# Fitting an antibody to a Pseudomonas peptidase inhibitor

A lone arginine sits on a loop in the site explored here, on a peptidase inhibitor I78 family protein from Pseudomonas. The site also takes in a helix, a stretch of strand and a pair of aspartates. The binder is an antibody Fv, made of VH and VL chains. All structures and binding effects here are computed, and would need experiments to confirm them.

Target sequence: MREDDPARFGPFSLTRKISMTNEEVLQTLAHLVGTRYVPELKGTICALTGRTRVVGPNEMSTRDYDAERIQIKADADLMIQSFAFN

Starting design: VH: QVQLQQSGPRLVRPSQTLSLTCAISGDSVSASNSLWSWIRQSPSRGLEWLGRTFYQHMWLNDYAVSVKSRITVNPDTSRNQFTLQLNSVTPEDTALYYCARQINKGYSLRPGFDYWGQGTLVTVSS VL: QSALTQPASVSGSPGQSITISCTGTSSEFGGDEEVSWYQQHPDKAPKVLLYEVSKRASGVSSRFSGSKSGNTASLTISGLQAEDQADYHCSSLDIAGRWVFGGGTKLTVL

Backbone model:
Amino acid sequence: MREDDPARFGPFSLTRKISMTNEEVLQTLAHLVGTRYVPELKGTICALTGRTRVVGPNEMSTRDYDAERIQIKADADLMIQSFAFN
Amino acid sequence: QVQLQQSGPRLVRPSQTLSLTCAISGDSVSASNSLWSWIRQSPSRGLEWLGRTFYQHMWLNDYAVSVKSRITVNPDTSRNQFTLQLNSVTPEDTALYYCARQINKGYSLRPGFDYWGQGTLVTVSS
Amino acid sequence: QSALTQPASVSGSPGQSITISCTGTSSEFGGDEEVSWYQQHPDKAPKVLLYEVSKRASGVSSRFSGSKSGNTASLTISGLQAEDQADYHCSSLDIAGRWVFGGGTKLTVL
């Protein structure tokens, strides 16, 4: 029998396939706006969002497009201004 | 010059919702570098940051853990203002309430809360 | 306890220097240089004096200076004047990126 009804597998199986949207990521990370970036923050962002690709403000990223990769935008003082996705 | 003008009732009954408004002139509530906060002051706790709203691609909020289950801070772009709603108030919510601006803009322009409203003393009692 | 600790009161004579301390935990300071100081006269809103530990806000006298060592930030007022009589509040961003305040210090100029 094919398993095509998500409700039959229970909440645990279904929730593991649903990732946080980019808008949910922005709201989850809103408390970081106006704080100073440190490299250790990347691990915290991964834990908070479930995302695996996070790029710091002075880091190079690969040139591929990734709609789920978090780009940390900061000013010259490393104060976080916003987050972007690409 | 940026000015913050507060309004709202001064007496609220326990279990009801406290609502205050902060009208902004000299800046826009949707300005990308401006963060709009509510802060309260009481003799027993001093100054206490409650939460903020700001616009970064979308409207975002950030609330103090102590009140996050009861607080909402909303912008109103058409009137250039933002509001505080604090639900299920108790006498412990009696305080002098301030709205304040924080700037998060580029190099050397972050002077803490640089503009404050005039304050609104809210009493919660039956 | 999440609030920053300040002395309840300090006093000094005109011309003296005084220092107000602000002590917190590592989590309350977040390991960051985002300490601010506010002056509040009676029946007035707070006014920012210092930000980022030691930077003076626009129009603030050089008599106001700030420092931080470990988990203690300090506001120093040199050459005390009668108009310096006010309440002084410290604040910081905690480890979660949210603002916390000290309990406030009443400065009396005698």

Numbering is sequential along each chain and follows no antibody scheme. Each variant is built from and compared with the template, the best design so far.

## 1. What does VL Glu33Leu do?

VL Glu33, in CDR-L1, has no stable contact with the target.

Result: The edit is expected to help, and this variant becomes the template. The leucine grazes target Arg36, while VL Asp32 loses its salt bridge to that arginine. In an already acidic loop, a nonpolar neighbor for the arginine's carbon chain may be worth more than another charge.

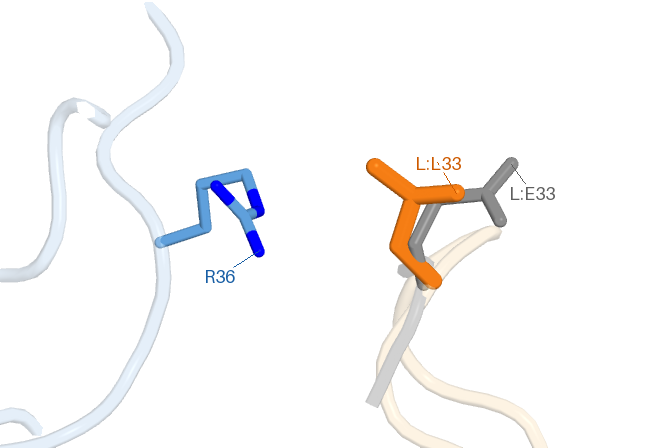
VL Glu33Leu beside target Arg36, with the old side chain gray, the new one orange and the target blue. In every panel, a dashed line is a polar contact in that particular model; a bond that most other predictions lack is treated as absent in the text.

## 2. How does VL Gly97Gln fare?

VL Gly97, in CDR-L3, lightly touches target His31 and Thr35.

Result: The variant is inferior by the score and is dropped. The glutamine rests against target Leu32 and Thr35, so added contact is no guarantee of improvement. The loop may need glycine's small size or backbone freedom.

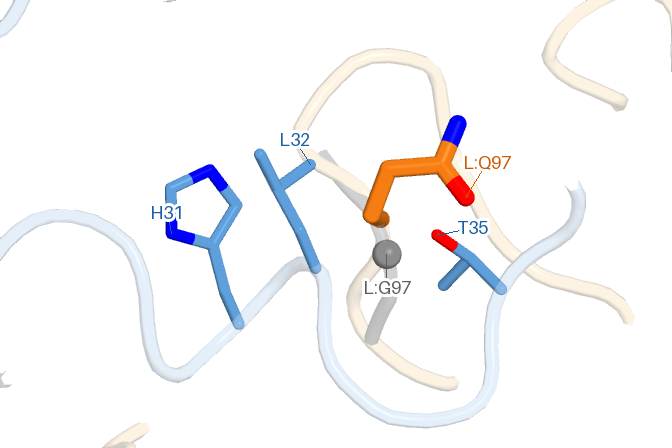
VL Gly97Gln with target His31, Leu32 and Thr35.

## 3. What about VH Arg52His/Phe54Leu with VL Glu34Trp?

In CDR-H2, VH Arg52 hydrogen-bonds to the backbone of target Ala30 and Val33, and VH Phe54 lies against the same pair. VL Glu34, in CDR-L1, forms a salt bridge with target Arg36.

Result: The variant is far less likely to bind, by the model, and the template stays. No reliable bound structure emerges. Hydrogen bonds, packing and a charge pair are all at risk, so no single edit can be blamed.

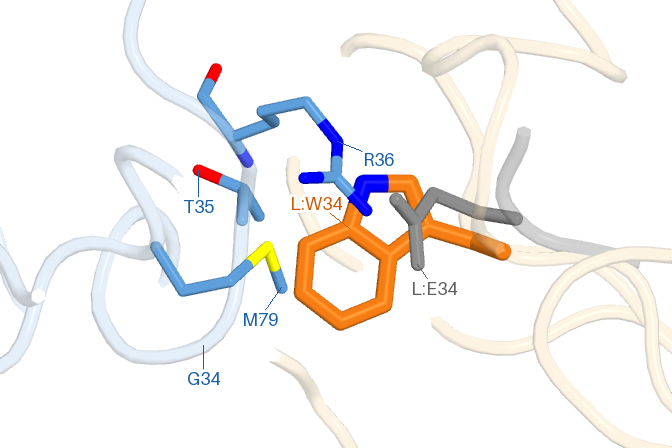
VL Glu34Trp overlaid on the template's pose, with target Gly34, Thr35, Arg36 and Met79.

## 4. What does VH Phe54Leu do alone?

This edit replaces the aromatic ring covering target Ala30 and Val33.

Result: It is computed to be strongly unfavorable and is discarded. The antibody cannot be placed with confidence. Leucine is also hydrophobic, which suggests that this patch needs the ring's breadth and flatness.

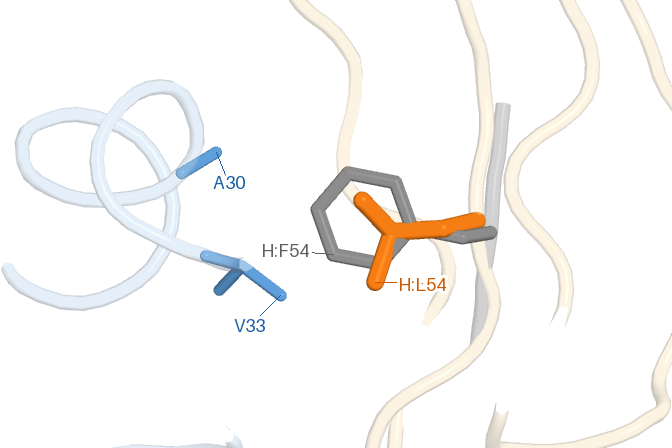
VH Phe54Leu with target Ala30 and Val33.

## 5. What comes of VH Ser30Thr/Ser34Arg with VL Ala96Leu?

Neither serine, both in CDR-H1, holds a target contact. VL Ala96, in CDR-L3, brushes target His31.

Result: The variant is about level by the score, so the template stands. The new VH residues remain out of contact, and the leucine only brushes target His31. VH Arg110 loses its salt bridge to target Asp75, with no evident net cost.

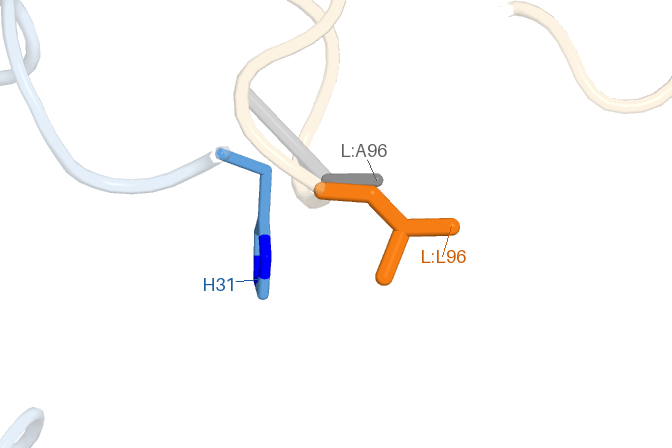
VL Ala96Leu beside target His31.

## 6. How does VH Leu60Asn/Asn61Ser with VL Leu33Tyr compare?

In CDR-H2, VH Leu60 nestles against Leu26, Gln27 and Ala30 of the target helix, and the backbone of VH Asn61 hydrogen-bonds to target Gln27. VL Leu33 grazes target Arg36.

Result: The set is expected to hurt badly and is left behind. Its binding geometry is uncertain. Polar asparagine on a largely nonpolar patch is a plausible cause, though the other edits may contribute.

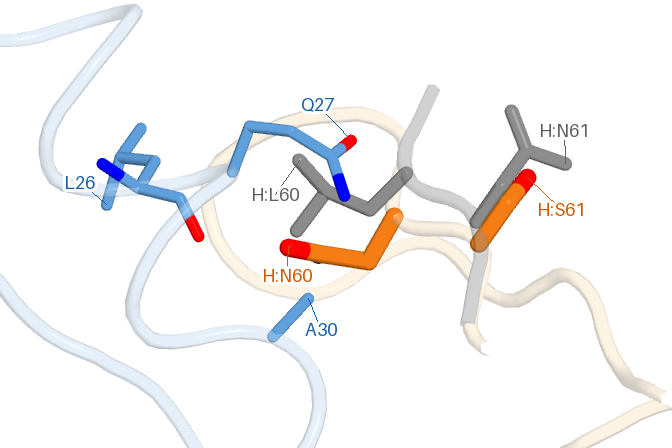
VH Leu60Asn/Asn61Ser overlaid on the template's pose, with target Leu26, Gln27 and Ala30.

## 7. What happens with VH Gln56Gly/His57Ser/Tyr107Asn?

In CDR-H2, VH Gln56 hydrogen-bonds to the backbone of target Gln81 and leans on target Ser82, while VH His57 skims target Phe83. VH Tyr107, in CDR-H3, just reaches target Asp77.

Result: This variant is far more likely to bind, by the model, and becomes the template. The glycine makes no lasting contact, the serine skims target Leu26, and the asparagine brushes target Gln81. VH Leu109 settles onto target Gly34, but VH Asn104 loses its hydrogen bonds to target Ile80 and Gln81, and VH Arg110 leaves target Met79.

These contacts do not explain so large a gain. Smaller side chains may let the loops seat more comfortably.

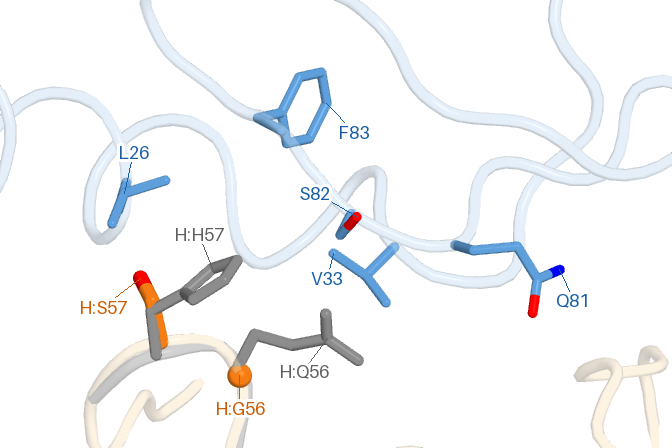
VH Gln56Gly/His57Ser with target Leu26, Val33, Gln81, Ser82 and Phe83.

## 8. What about VH Asn61Asp/Ser108Asp with VL Glu34His?

VH Asn61 bonds through its backbone to target Gln27. VH Ser108, in CDR-H3, lightly touches target Asp75 and Gln81, and VL Glu34 now only grazes target Arg36.

Result: Far inferior by the score, the variant is set aside with no dependable pose. Charge may be the problem, since the edits add an acid near target Asp75 and remove one near target Arg36.

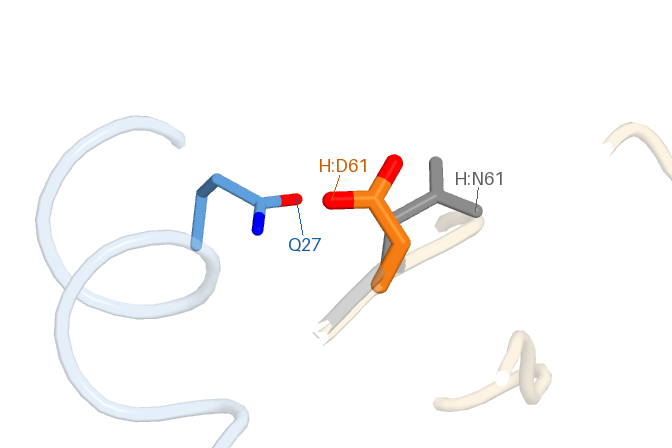
VH Asn61Asp overlaid on the template's pose, with target Gln27.

## 9. How does VH Ser108Tyr/Leu109Thr with VL Arg98Leu fare?

VH Ser108 skims target Asp75 and Gln81. VH Leu109 rests on target Gly34 and bonds through its backbone to target Gln81. VL Arg98, in CDR-L3, has no stable contact in this template.

Result: The combination is computed to be unfavorable and is not kept. Neither new VH residue engages the target, and the VL leucine only brushes target His31. VH framework residue Asp62 gains contacts with target Ala30 and His31, and VH Asn104 bonds to target Ile80 again, but these apparently fail to offset the losses.

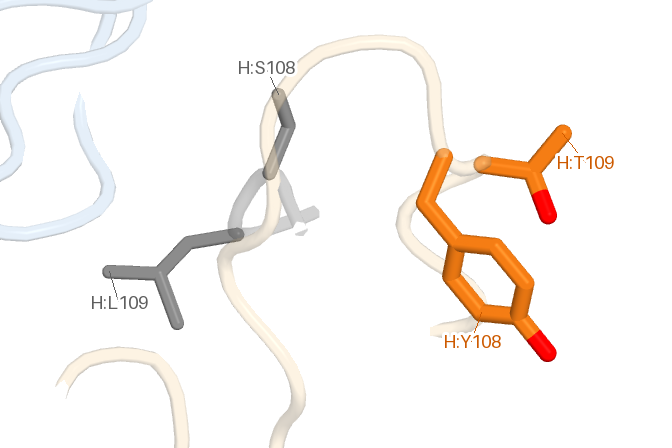
VH Ser108Tyr/Leu109Thr, with the old binder overlaid on the new pose.

## 10. What does VL Ala96Leu do alone?

The alanine still makes glancing contact with target His31.

Result: The edit is computed to be roughly neutral, leaving the template unchanged. Leucine touches target His31 just as lightly, and VL Glu34 regains its salt bridge with target Arg36. The position seems to tolerate bulk without using it.

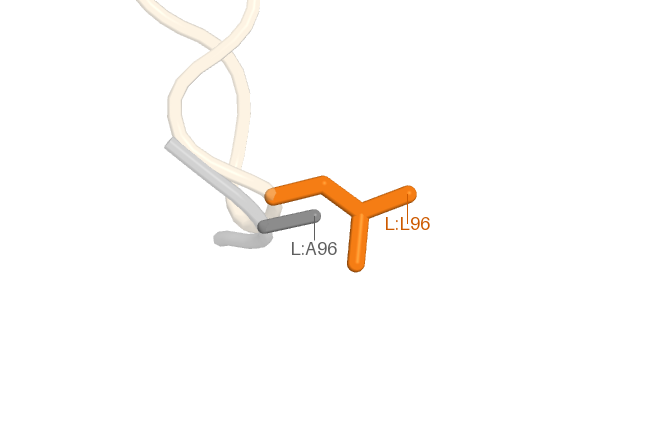
A close-up of VL Ala96Leu.

## 11. What comes of VH Met58Lys/Trp59Gln/Gln102Asn?

In CDR-H2, VH Met58 lies against target Glu23 and Leu26, and VH Trp59 skims target Gln27. VH Gln102, in CDR-H3, just reaches target Gly34.

Result: By the model, binding is much less likely, and the template holds. No trustworthy complex is predicted. Lysine could in principle pair with target Glu23, but losing hydrophobic side chains may undermine both helix packing and the loop's own shape.

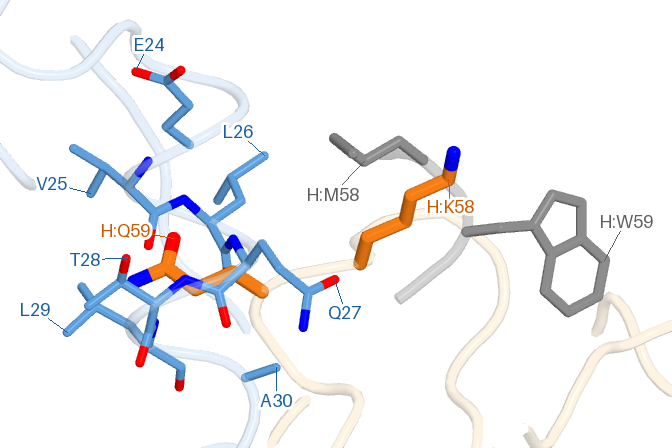
VH Met58Lys/Trp59Gln overlaid on the template's pose, with target residues Glu24 through Ala30.

## 12. What does VH Arg52Thr do?

VH Arg52 hydrogen-bonds to the target backbone at Ala30 and Val33.

Result: The edit is expected to hurt severely and is dropped. The antibody's placement becomes unreliable. Threonine is probably too short to reach the backbone carbonyls that arginine can span.

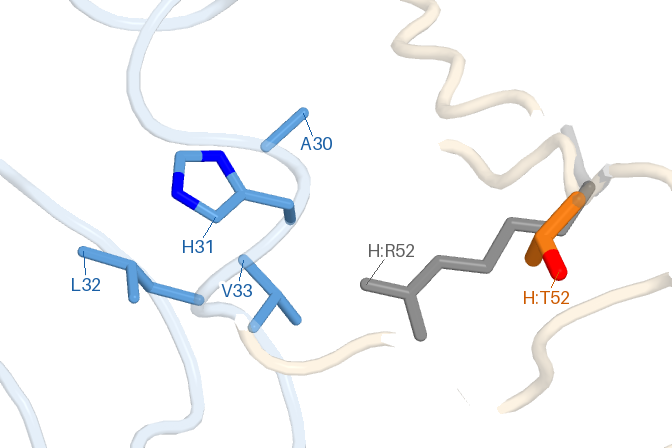
VH Arg52Thr overlaid on the template's pose, with target Ala30, His31, Leu32 and Val33.

## 13. How does VH Arg110Gln with VL Leu33Val/Glu52Gly compare?

VH Arg110, in CDR-H3, forms salt bridges with target Asp75 and Asp77, though it sits near the like charge of target Arg36. VL Leu33 currently lacks a stable contact, and VL Glu52, in CDR-L2, grazes target Arg36.

Result: The variant is inferior by the score, so the template remains. None of the new residues holds a contact. VH Asn104 bonds to target Gln81 and VL Glu34 meets target Met79, while VH Leu109 leaves target Gly34. Losing the salt bridges probably outweighs any relief from repulsion.

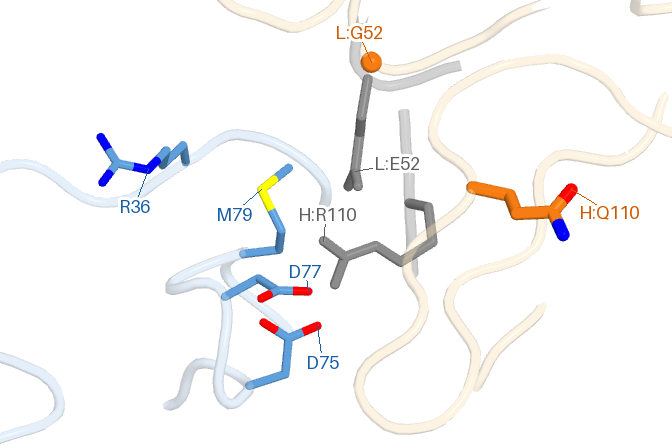
VH Arg110Gln and VL Glu52Gly with target Arg36, Asp75, Asp77 and Met79.

## 14. What about VH Ser108Leu with VL Leu93Ser/Arg98Gln?

VH Ser108 brushes target Asp75 and Gln81. In CDR-L3, VL Leu93 sits against target Thr35, while VL Arg98 has no steady partner.

Result: These edits are expected to hurt and are not carried forward. The new leucine presses on target Asp75, and neither new VL residue engages the target. Covering a charged group with a nonpolar one may be costly, as may uncovering target Thr35.

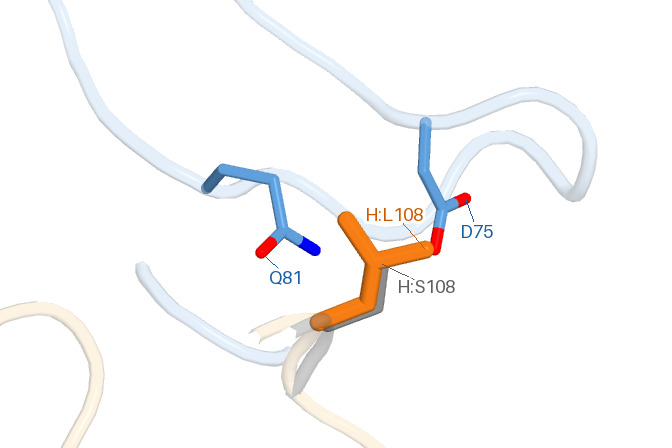
VH Ser108Leu with target Asp75 and Gln81.

## 15. What happens with VH Gly56Gln/Leu109Pro and VL Ala96Leu?

VH Gly56 has no lasting contact. VH Leu109 rests on target Gly34 and bonds through its backbone to target Gln81, and VL Ala96 skims target His31.

Result: The set is computed to be favorable and enters the template. The restored glutamine bonds to the backbone of target Gln81 and leans on target Ser82. The proline is out of contact, and the VL leucine skims target His31.

VH Asn104 regains its hydrogen bonds to target Ile80 and Gln81, and the backbone of VH Gly106 also bonds to the latter. Proline may stiffen CDR-H3 in a shape suited to the target strand, although its effect cannot be separated from the glutamine's.

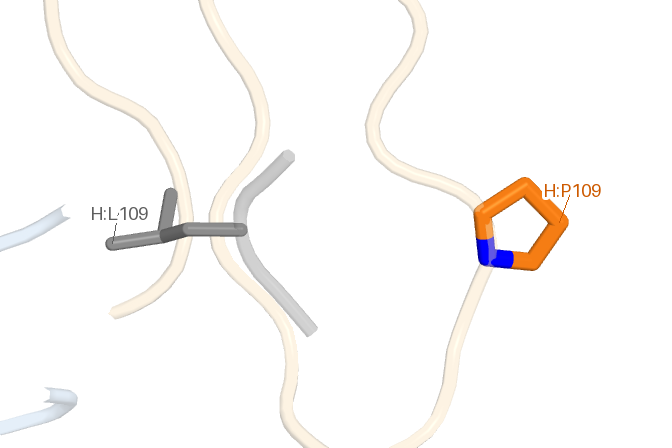
VH Leu109Pro, with the old binder overlaid on the new pose.

## 16. How does VH Leu60Ile/Arg110Lys with VL Gly97Ala fare?

VH Leu60 covers target Leu26, Gln27 and Ala30. VH Arg110 pairs with target Asp75 and Asp77 and lies against target Met79. VL Gly97 lightly touches target His31 and Thr35.

Result: The variant is far inferior by the score and is discarded. It has no convincing pose. Each edit is chemically conservative, which suggests that exact shape matters at one or more of these positions.

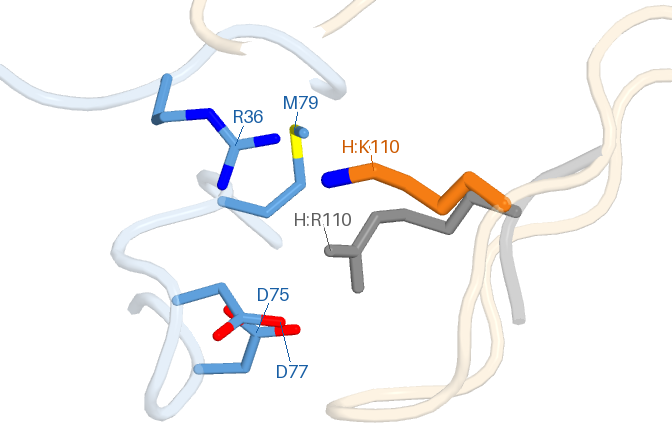
VH Arg110Lys overlaid on the template's pose, with target Arg36, Asp75, Asp77 and Met79.

## 17. What does VH Phe54Ser do?

The ring of VH Phe54 still lies over target Ala30 and Val33.

Result: The variant is far less likely to bind, by the model, and is not kept. Serine makes no stable contact. Hydrogen bonds also vanish from VH Gln56 and Gly106 to target Gln81, and from VH Asn107 to target Asp75. Together with the leucine variant, this suggests that the ring helps position the wider interface.

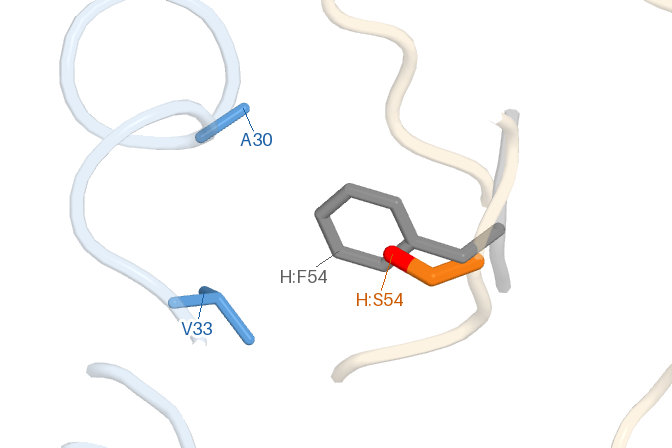
VH Phe54Ser with target Ala30 and Val33.

## The best design and what the target wants

Variant 15 is the best overall, and far more likely to bind than the start, by the model. It differs from the start by VH His57Ser/Tyr107Asn/Leu109Pro and VL Glu33Leu/Ala96Leu, and its interface is predicted with confidence.

Final design: VH: QVQLQQSGPRLVRPSQTLSLTCAISGDSVSASNSLWSWIRQSPSRGLEWLGRTFYQSMWLNDYAVSVKSRITVNPDTSRNQFTLQLNSVTPEDTALYYCARQINKGNSPRPGFDYWGQGTLVTVSS VL: QSALTQPASVSGSPGQSITISCTGTSSEFGGDLEVSWYQQHPDKAPKVLLYEVSKRASGVSSRFSGSKSGNTASLTISGLQAEDQADYHCSSLDILGRWVFGGGTKLTVL

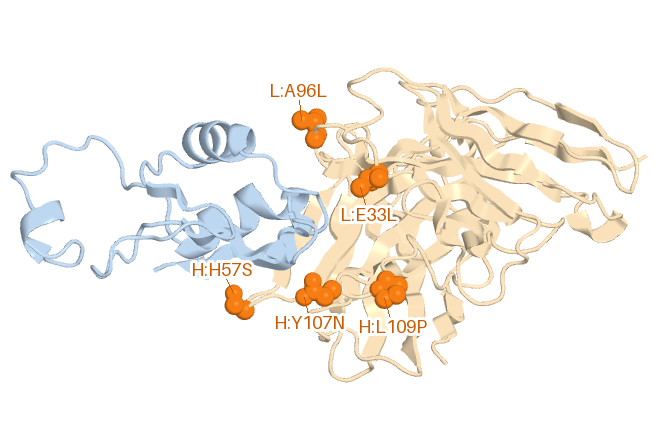
The final complex, with the target pale blue, the binder pale orange and side chains that differ from the start as orange spheres.

The predictions most clearly favor VH Arg52 and Phe54, a long hydrogen-bond donor and an aromatic ring that both meet target Ala30 and Val33. Single edits support each. Grouped edits suggest keeping hydrophobic VH Met58 and Leu60 against the target helix.

Along the target strand, the favored design offers polar partners, with VH Gln56, Asn104 and the Gly106 backbone bonding around target Gln81. It also matches charges: VH Arg110 pairs with target Asp75 and Asp77, while VL Glu34 and Glu52 pair with target Arg36, with nonpolar VL Leu33 alongside.

VL position 96 accepts alanine or leucine about equally. The predictions argue against shrinking VH Arg52 or Phe54 and against enlarging VL Gly97. More tentatively, they disfavor replacing VH Arg110, making the helix-facing hydrophobic residues polar, or putting an acidic or bulky side chain at VH position 108.